# Side-chain replacements in a minibinder against holo-[acyl-carrier-protein] synthase

The target was holo-[acyl-carrier-protein] synthase from *Maridesulfovibrio salexigens*.

Target sequence: MIIGLGIDITELDRIKRSLDKYGERFAEKILTPAEIELIPAKNPVPYVAARFAAKEAAVKALGTGFAEGITFHTIEITRLDSGAPQLNFLGKALERSKSMGVEGIHISITHGRDTAAAVVVLEK

Starting binder sequence: DDSDKPYRIKLYPKIINGELKHVHLLAKKGTDPKPMFYLALKSEENAKIVAEYIRKEFGAGNPEYQ

In silico complex, binder last:
């Protein structure tokens, strides 16, 4: 049973402007310390944009948005050995997911020339 | 950019020994060789719900359901 769905599409230029203006403060707002350690040196914009889109999609799927203690830092994107992204809920986001009865968390992330997109699916 | 190109969503059931293991959902924009989204979902019913959501939220005027 599908109990949550979220999708987000983020323009790379929007993320580039924020990184140019705020530097590491913007990245630290969006990314966990573990995610920051993995920022690609040459082309960070798609990486940050993809995580931004993924976390926006995640809070839409939770049905809360960034509210009730659910922040960018309560959602973490890791990579499986296959290279596939894995979404992990932490803190208040984890509590929300458990209260919903989430049994399966699915995420797909992509980026093209000018956008990053993510979809999050919560199954019971 | 390619905003007028159709999005395509395809579902591929994975059946092993007569039992459905999962349903692969592939969403692709027009001529882009790389899929936009790839998901493996528990059932065809769940995959159809997700496919409909992606079509609706993307604002695609030309949904294709295969």
């Amino acid at each position: 049973m599908i109990i949550g769905l979220g999708i987000d599409i983020t323009e790379l230029d929007r993320i580039k402007r924020s990184l140019d203006k705020y530097g590491e403060r913007f990245a630290e707002k969006i990314l966990t310390p573990a995610e920051i350690e993995l920022i690609p040196a040459k082309n960070p914009v798609p990486y940050v944009a993809a995580r931004f889109a993924a976390k926006e999609a995640a809070v839409k799927a939770l049905g809360t948005g960034f509210a009730e203690g659910i922040t960018f830092h309560t959602i973490e994107i890791t990579r499986l050995d296959s290279g596939a992204p894995q979404l992990n809920f932490l803190g208040k986001a984890l509590e929300r997911s458990k209260s919903m009865g989430v049994e399966g968390i699915h995420i797909s992330i992509t980026h093209g020339r000018d956008t990053a997109a993510a979809v999050v699916v919560l199954e019971k | 950019d390619d905003s007028d190109k159709p999005y395509r969503i395809k579902l591929y059931p994975k059946i092993i020994n007569g039992e459905l293991k999962h349903v692969h959902l592939l969403a692709k924009k027009g001529t882009d060789p790389k899929p936009m989204f790839y998901l493996a979902l528990k059932s065809e019913e769940n995959a159809k719900i997700v496919a409909e959501y992606i079509r609706k939220e993307f604002g695609a005027g030309n949904p294709e359901y295969q």

All structures and effects on binding were computed predictions, not measurements.

## The binder's third strand and its neighbours

Step 1 made Phe37Ala, Leu39Ile and Ile54Tyr in the starting binder, the first template. On the third strand, Phe37 lay against target Ile7, Ser108 and Ala117 through Val119, and Leu39 against target His106 through Ser108 and Val119. Helix residue Ile54 had no steady partner. Given these replacements, the binder was predicted to bind worse. It could not be placed reliably, perhaps because alanine left the ring's space empty.

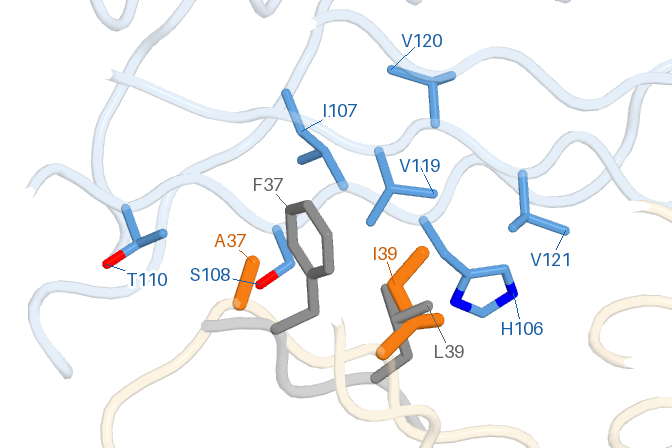
Leu39Ile and Phe37Ala, with old side chains gray, new ones orange, and target residues including His106, Ser108 and Val119 blue. Dashes in these pictures mark polar contacts in a single prediction; the text follows the consensus of the predictions, so the two can differ.

Step 2 tried Ile54Val alone, at a position without lasting target contact. The predicted outcome was essentially unchanged affinity, and the template stayed. Valine found no partner either, which probably explained the tolerance.

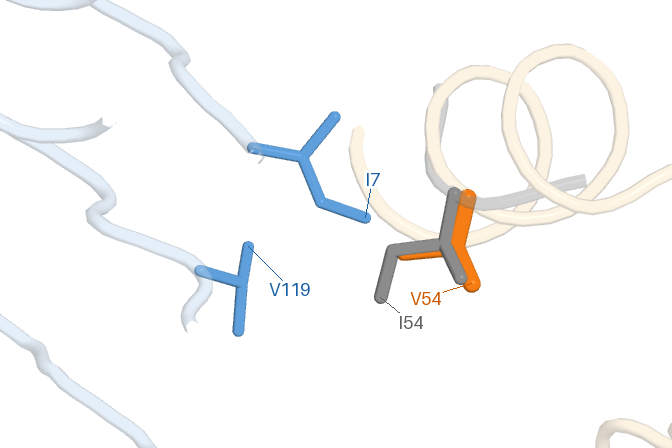
Ile54Val beside target Ile7 and Val119.

Step 3 combined Arg8Lys and Ile54Val, both without steady contacts, with Phe37Leu, facing target Ala117 through Val119. The prediction marked this set a loser for binding. No dependable placement emerged, and suspicion fell on the missing ring.

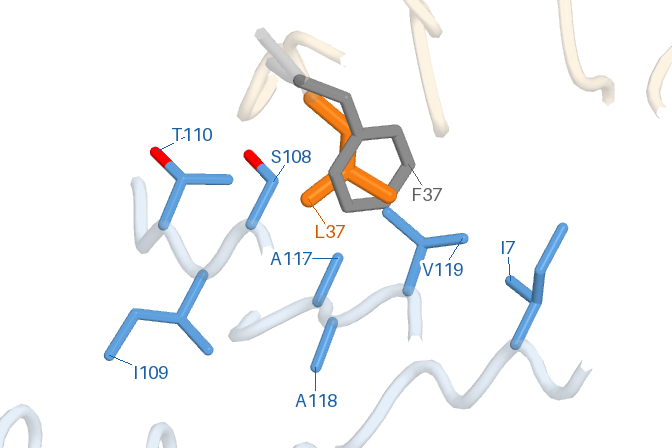
Phe37Leu among target Ile7, Ser108 and Val119.

Step 4 made Ala40Gln, Leu41Asn and Ile49Tyr. In the binder's loop, the Ala40 backbone hydrogen-bonded to target His106, and Leu41 touched target His106 and Val121. Helix residue Ile49 met target Ile2. The replacements made modelled binding weaker. The arrangement became uncertain, possibly because asparagine was too polar or tyrosine too bulky.

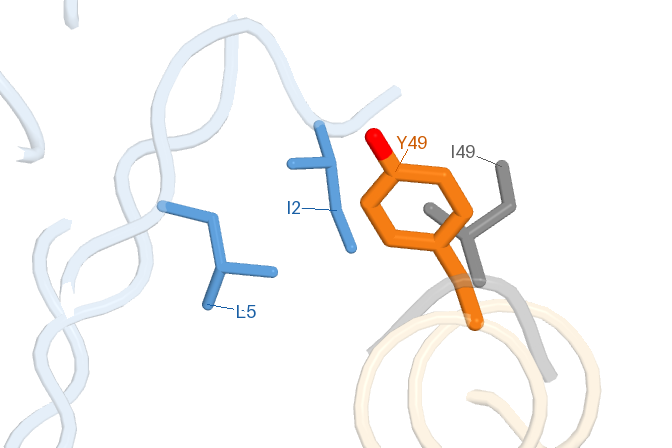
Ile49Tyr near target Ile2 and Leu5.

Step 5 isolated Phe37Leu, replacing the ring over target Ser108 and Ala117 through Val119. Relative to the template, the predicted interaction was weaker. Again the binder lacked a reliable position, so this replacement could have sufficed in step 3. A broad ring probably covered the small target side chains better than branched leucine.

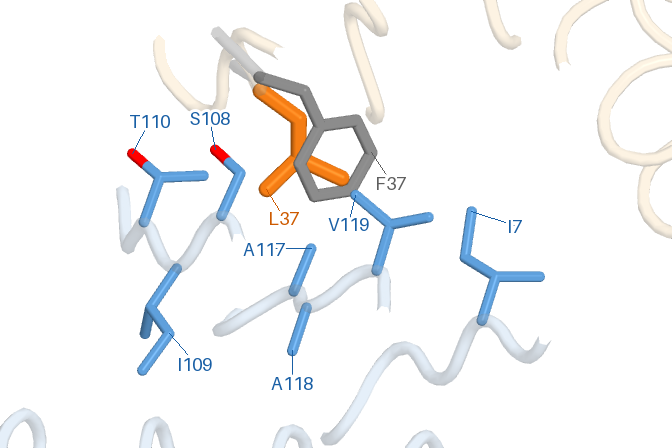
Phe37Leu facing target Ser108, Ala117 and Ala118.

## The loop before the third strand

Step 6 introduced Pro33Asp, Pro35Gln and Gln66Glu. Of the old residues, only Pro35 reached the target, grazing its Thr110. With these adopted, the target was expected to be held more tightly, and this design became the template. Gln35 met target Gly112, while Asp33 and Glu66 had no steady partners. Binder Asp1 formed a salt bridge with target Arg113, Ser3 bonded to that arginine's backbone, and binder Lys34 made a backbone hydrogen bond to target Thr110, though some strand packing was lost. Proline restricts the backbone and lacks an amide hydrogen, so removing it may have eased strand pairing, but no replacement was tested alone.

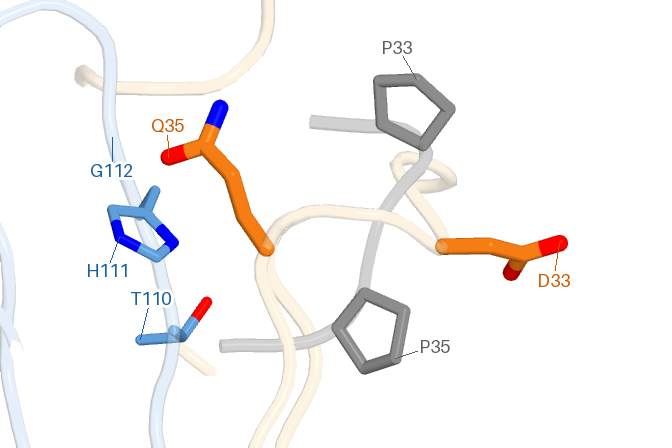
Pro35Gln and Pro33Asp near target Thr110, His111 and Gly112.

## The helix and the strand beside it

Step 7 tried Asn46Lys in the helix, where asparagine touched target Met1 and Ile2 and hydrogen-bonded to target Glu123. Given lysine, the binder was predicted to bind far worse. No trustworthy complex formed, suggesting that a short polar side chain suited this spot better than a long, charged one.

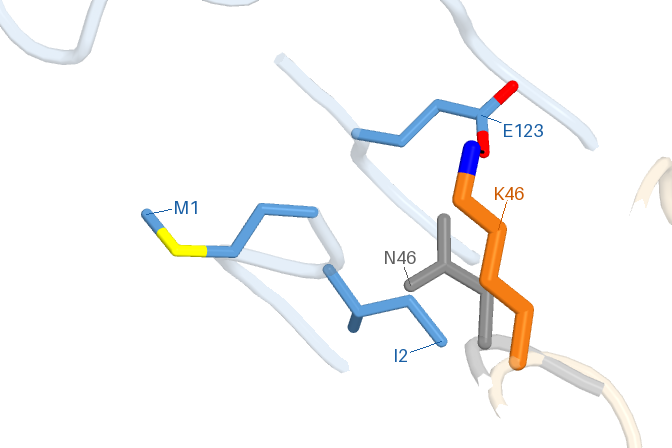
Asn46Lys beside target Met1, Ile2 and Glu123.

Step 8 joined Asn46Lys to Met36Leu and Ile49Lys. The Met36 backbone bonded to target Thr110, while Asn46 and Ile49 leaned on target Ile2. The predicted outcome was a large loss of affinity. New contacts could not be assigned, and Asn46Lys alone could have accounted for the loss.

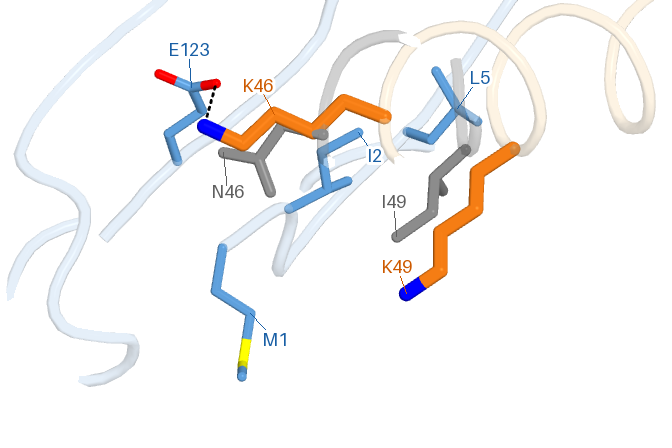
Asn46Lys and Ile49Lys near target Ile2, Leu5 and Glu123.

Step 9 made Leu41Ala, Ile54Leu and Glu57Gln. Leu41 touched target His106 and Glu123, while Glu57 rested on target Ile7 and Ile54 brushed it. The calculation made this set a loser by a wide margin. The binder's placement was unresolved, with lost loop packing one possible cause.

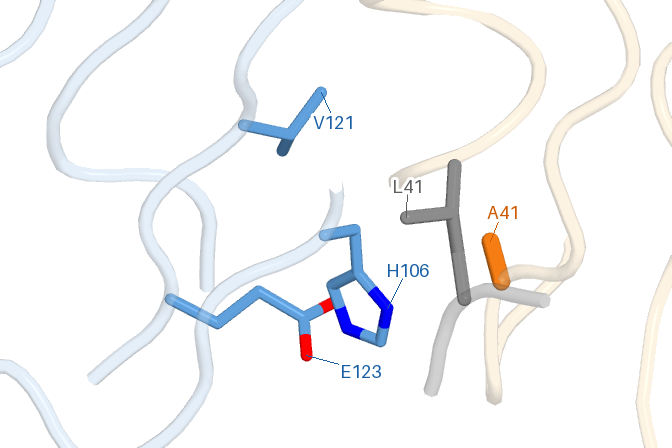
Leu41Ala beside target His106, Val121 and Glu123.

Step 10 rewrote the strand with Met36Asn, Phe37His and Leu39Tyr. The old residues ran along target His106, Ser108 and Thr110, with Phe37 also covering target Ala117 through Val119. The changes made predicted binding far weaker. No secure fit appeared, perhaps because more polar side chains suited this partly hydrophobic surface poorly.

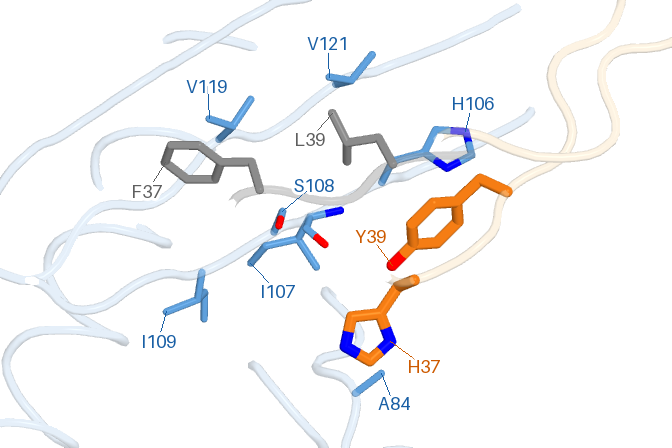
Phe37His and Leu39Tyr, laid onto the template's pose, near target His106, Ser108 and Val119.

Step 11 combined Ser3Asp, Met36Ile and Phe37Leu. Ser3 bonded to target Arg113, Met36 to target Thr110, and Phe37 covered its usual patch. Relative to the template, the computed interaction was far weaker. Ile36 kept the backbone bond, but Asp3 left the target and Leu37 missed target Val119. Binder Lys42 also lost its salt bridge to target Glu103 and backbone bond to target Glu123. Losing the ring probably contributed, as in step 5.

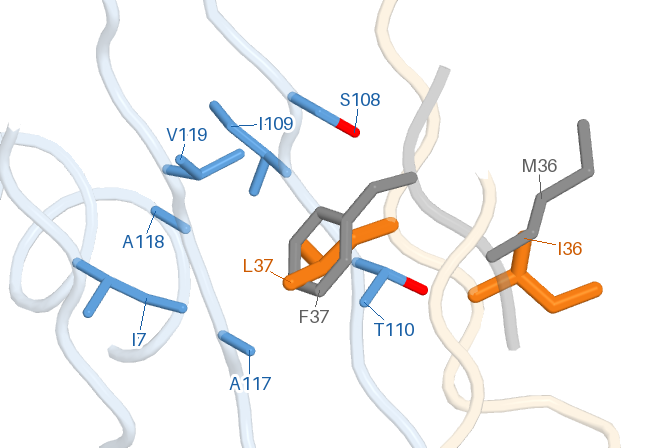
Phe37Leu and Met36Ile near target Ser108, Thr110 and Val119.

Step 12 made Phe37Val, Lys42Gln and Ile49Glu. Besides the ring's patch, this involved Lys42's links to target Glu103, Glu123 and Lys124, and Ile49's contact with target Ile2. With these adopted, the target was expected to be held far more weakly. No reliable arrangement remained. A shrunken side chain, a lost salt bridge and a charge against hydrophobic surface were all plausible causes.

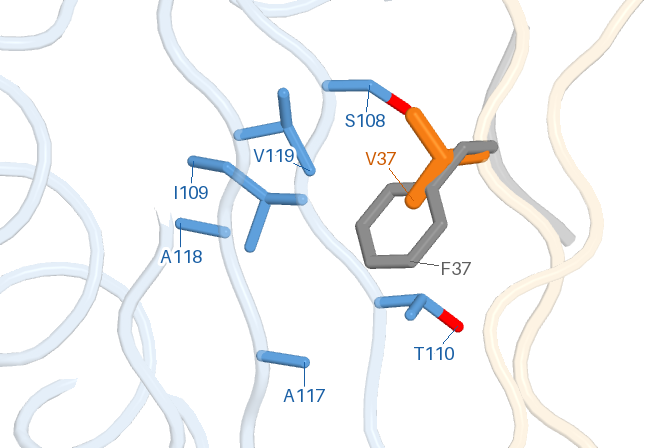
Phe37Val facing target Ser108, Ala117 and Val119.

Step 13 retried Ile54Val, now that isoleucine lightly touched target Ile7. Given valine, the binder was predicted to bind worse. Valine kept that glancing touch, so the contacts did not explain the difference from step 2.

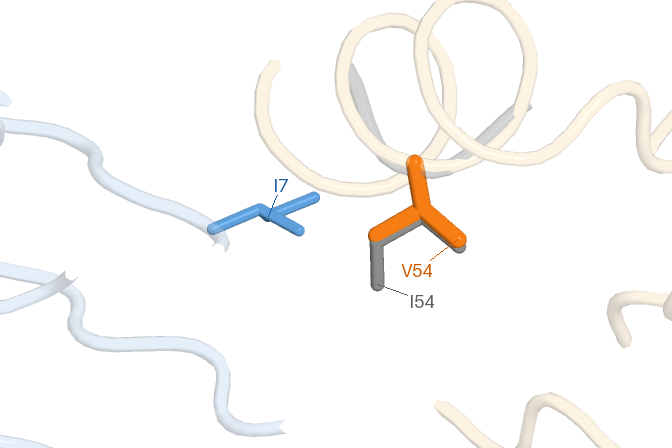
Ile54Val beside target Ile7.

## The middle of the helix and binder position 36

Step 14 introduced Leu25Ser, Met36Leu and Tyr53Glu. Second-strand Leu25 had no steady partner, and the Met36 backbone bonded to target Thr110. Tyr53 lay across target Leu5 through Ile7, hydrogen-bonding to the latter's backbone. The prediction marked this set a winner for binding, and it became the template. Glu53 touched only target Leu5, Leu36 kept the backbone bond, and Ser25 stayed unengaged. Binder Lys28 and Asp32 gained salt bridges to target Asp114 and Arg113, respectively, while the step 6 bonds from binder Asp1, Ser3 and Lys34 disappeared. The benefit may have come from this rearrangement.

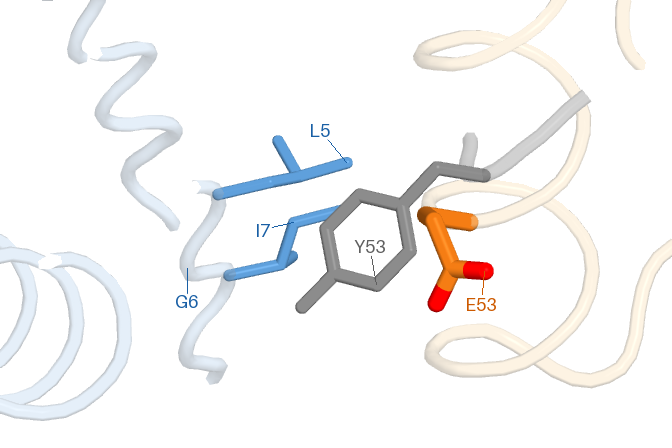
Tyr53Glu over target Leu5, Gly6 and Ile7.

Step 15 applied Leu36Met, restoring the original residue where the backbone bonded to target Thr110. It made predicted binding stronger and was carried forward. That bond persisted, binder Gln35 gained a hydrogen bond to the backbone of target Gly112, and binder Leu41 and Lys42 regained target Glu123 and Glu103, respectively. Binder Lys28 lost its salt bridge. Unbranched methionine may have seated the strand better, and the gain in step 14 probably came from Leu25Ser, Tyr53Glu or both.

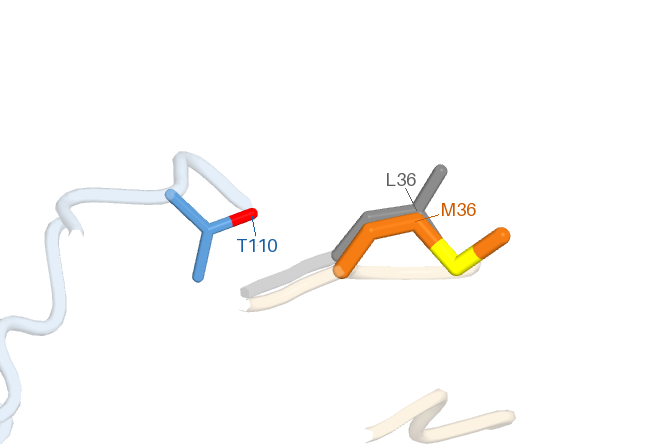
Leu36Met beside target Thr110.

Step 16 combined Met36Leu, Ala40Lys and Ile54Val. Met36 bonded to target Thr110, Ala40 skimmed target His106 and Glu123, and Ile54 now sat against target Ile7 and Val119. Relative to the template, the modelled interaction was far weaker. Leu36 lost the backbone bond, Lys40 only brushed target His106, and Val54 lost target Val119. Looser packing apparently outweighed a new salt bridge from binder Glu57 to target Lys60.

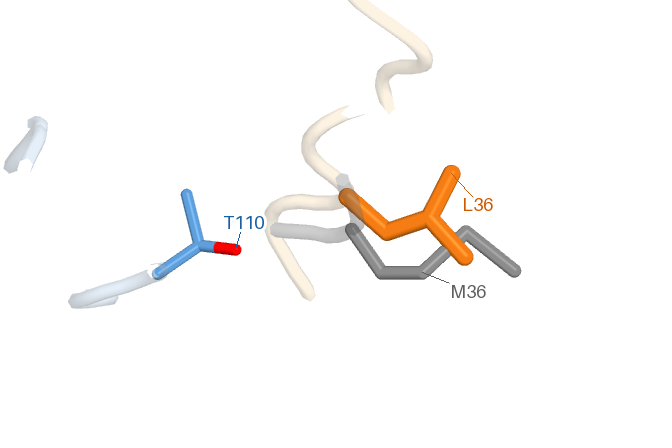
Met36Leu beside target Thr110.

## The helix near the target's chain ends

Step 17 made Asp1Ser and His24Ile, both without steady contacts, along with Asn46Lys, facing target Ile2 and Glu123. With these adopted, the target was expected to be held far more weakly. The binder could not be positioned with confidence, and Lys46 was the likeliest cause.

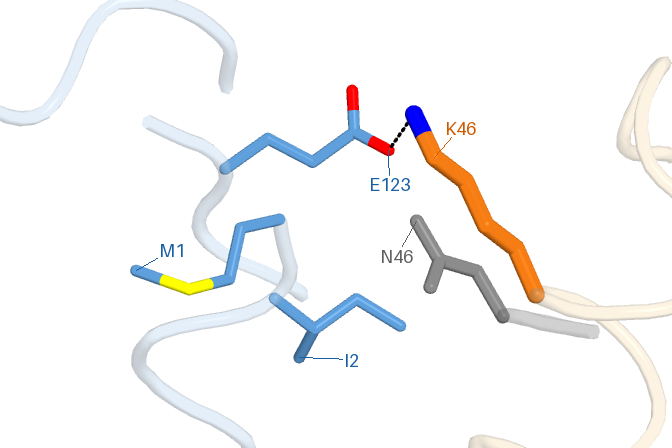
Asn46Lys near target Met1, Ile2 and Glu123.

Step 18 tested Asn46Lys alone, removing asparagine's hydrogen bond to target Glu123. Given this replacement, the binder was predicted to bind far worse. Lysine touched target Ile2 and formed a salt bridge with target Glu123, but the contacts gained in step 15 vanished. Accommodating the longer side chain probably disturbed the surrounding interface.

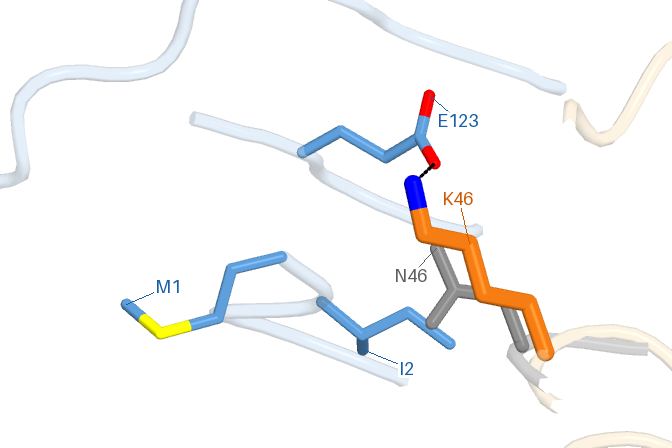
Asn46Lys with target Met1, Ile2 and Glu123.

## The whole interface

The best design came from step 15 and was predicted to bind far better than the start. It carried Leu25Ser, Pro33Asp, Pro35Gln, Tyr53Glu and Gln66Glu.

Final binder sequence: DDSDKPYRIKLYPKIINGELKHVHSLAKKGTDDKQMFYLALKSEENAKIVAEEIRKEFGAGNPEYE

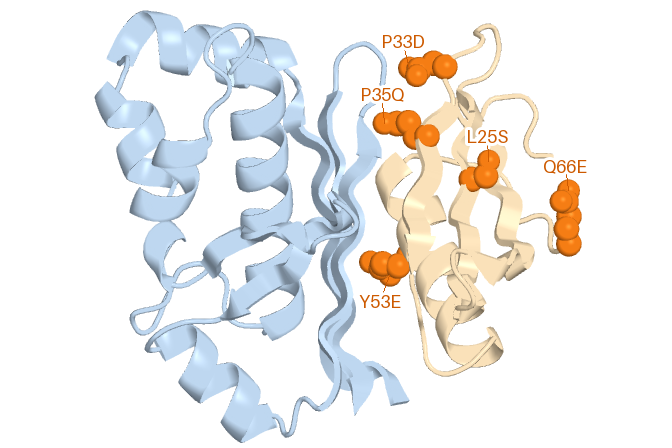
The final complex, with the target pale blue, the binder pale orange and the changed side chains as orange spheres.

The predictions favored a binder strand paired through its backbone with target Ser108 and Thr110, carrying methionine rather than leucine at 36 and phenylalanine at 37. At one end, they favored a polar approach without prolines at 33 and 35, with binder Asp32, Asp33 and Gln35 around target Gly112 and Arg113. At the other, binder Leu41 supplied hydrophobic packing, Lys42 a positive charge for target Glu103, and Asn46 a short, neutral hydrogen-bonding partner for target Glu123. Along the helix, hydrophobic Ile49 and Ile54 covered target Ile2, Ile7 and Val119, while binder position 53 needed no ring.

The predictions argued most directly against leucine at binder position 37, lysine at 46 despite its salt bridge, and valine at 54 once that position reached the target. Replacements at binder positions 39 through 42 and 49 also fared poorly, but were tested only in combinations.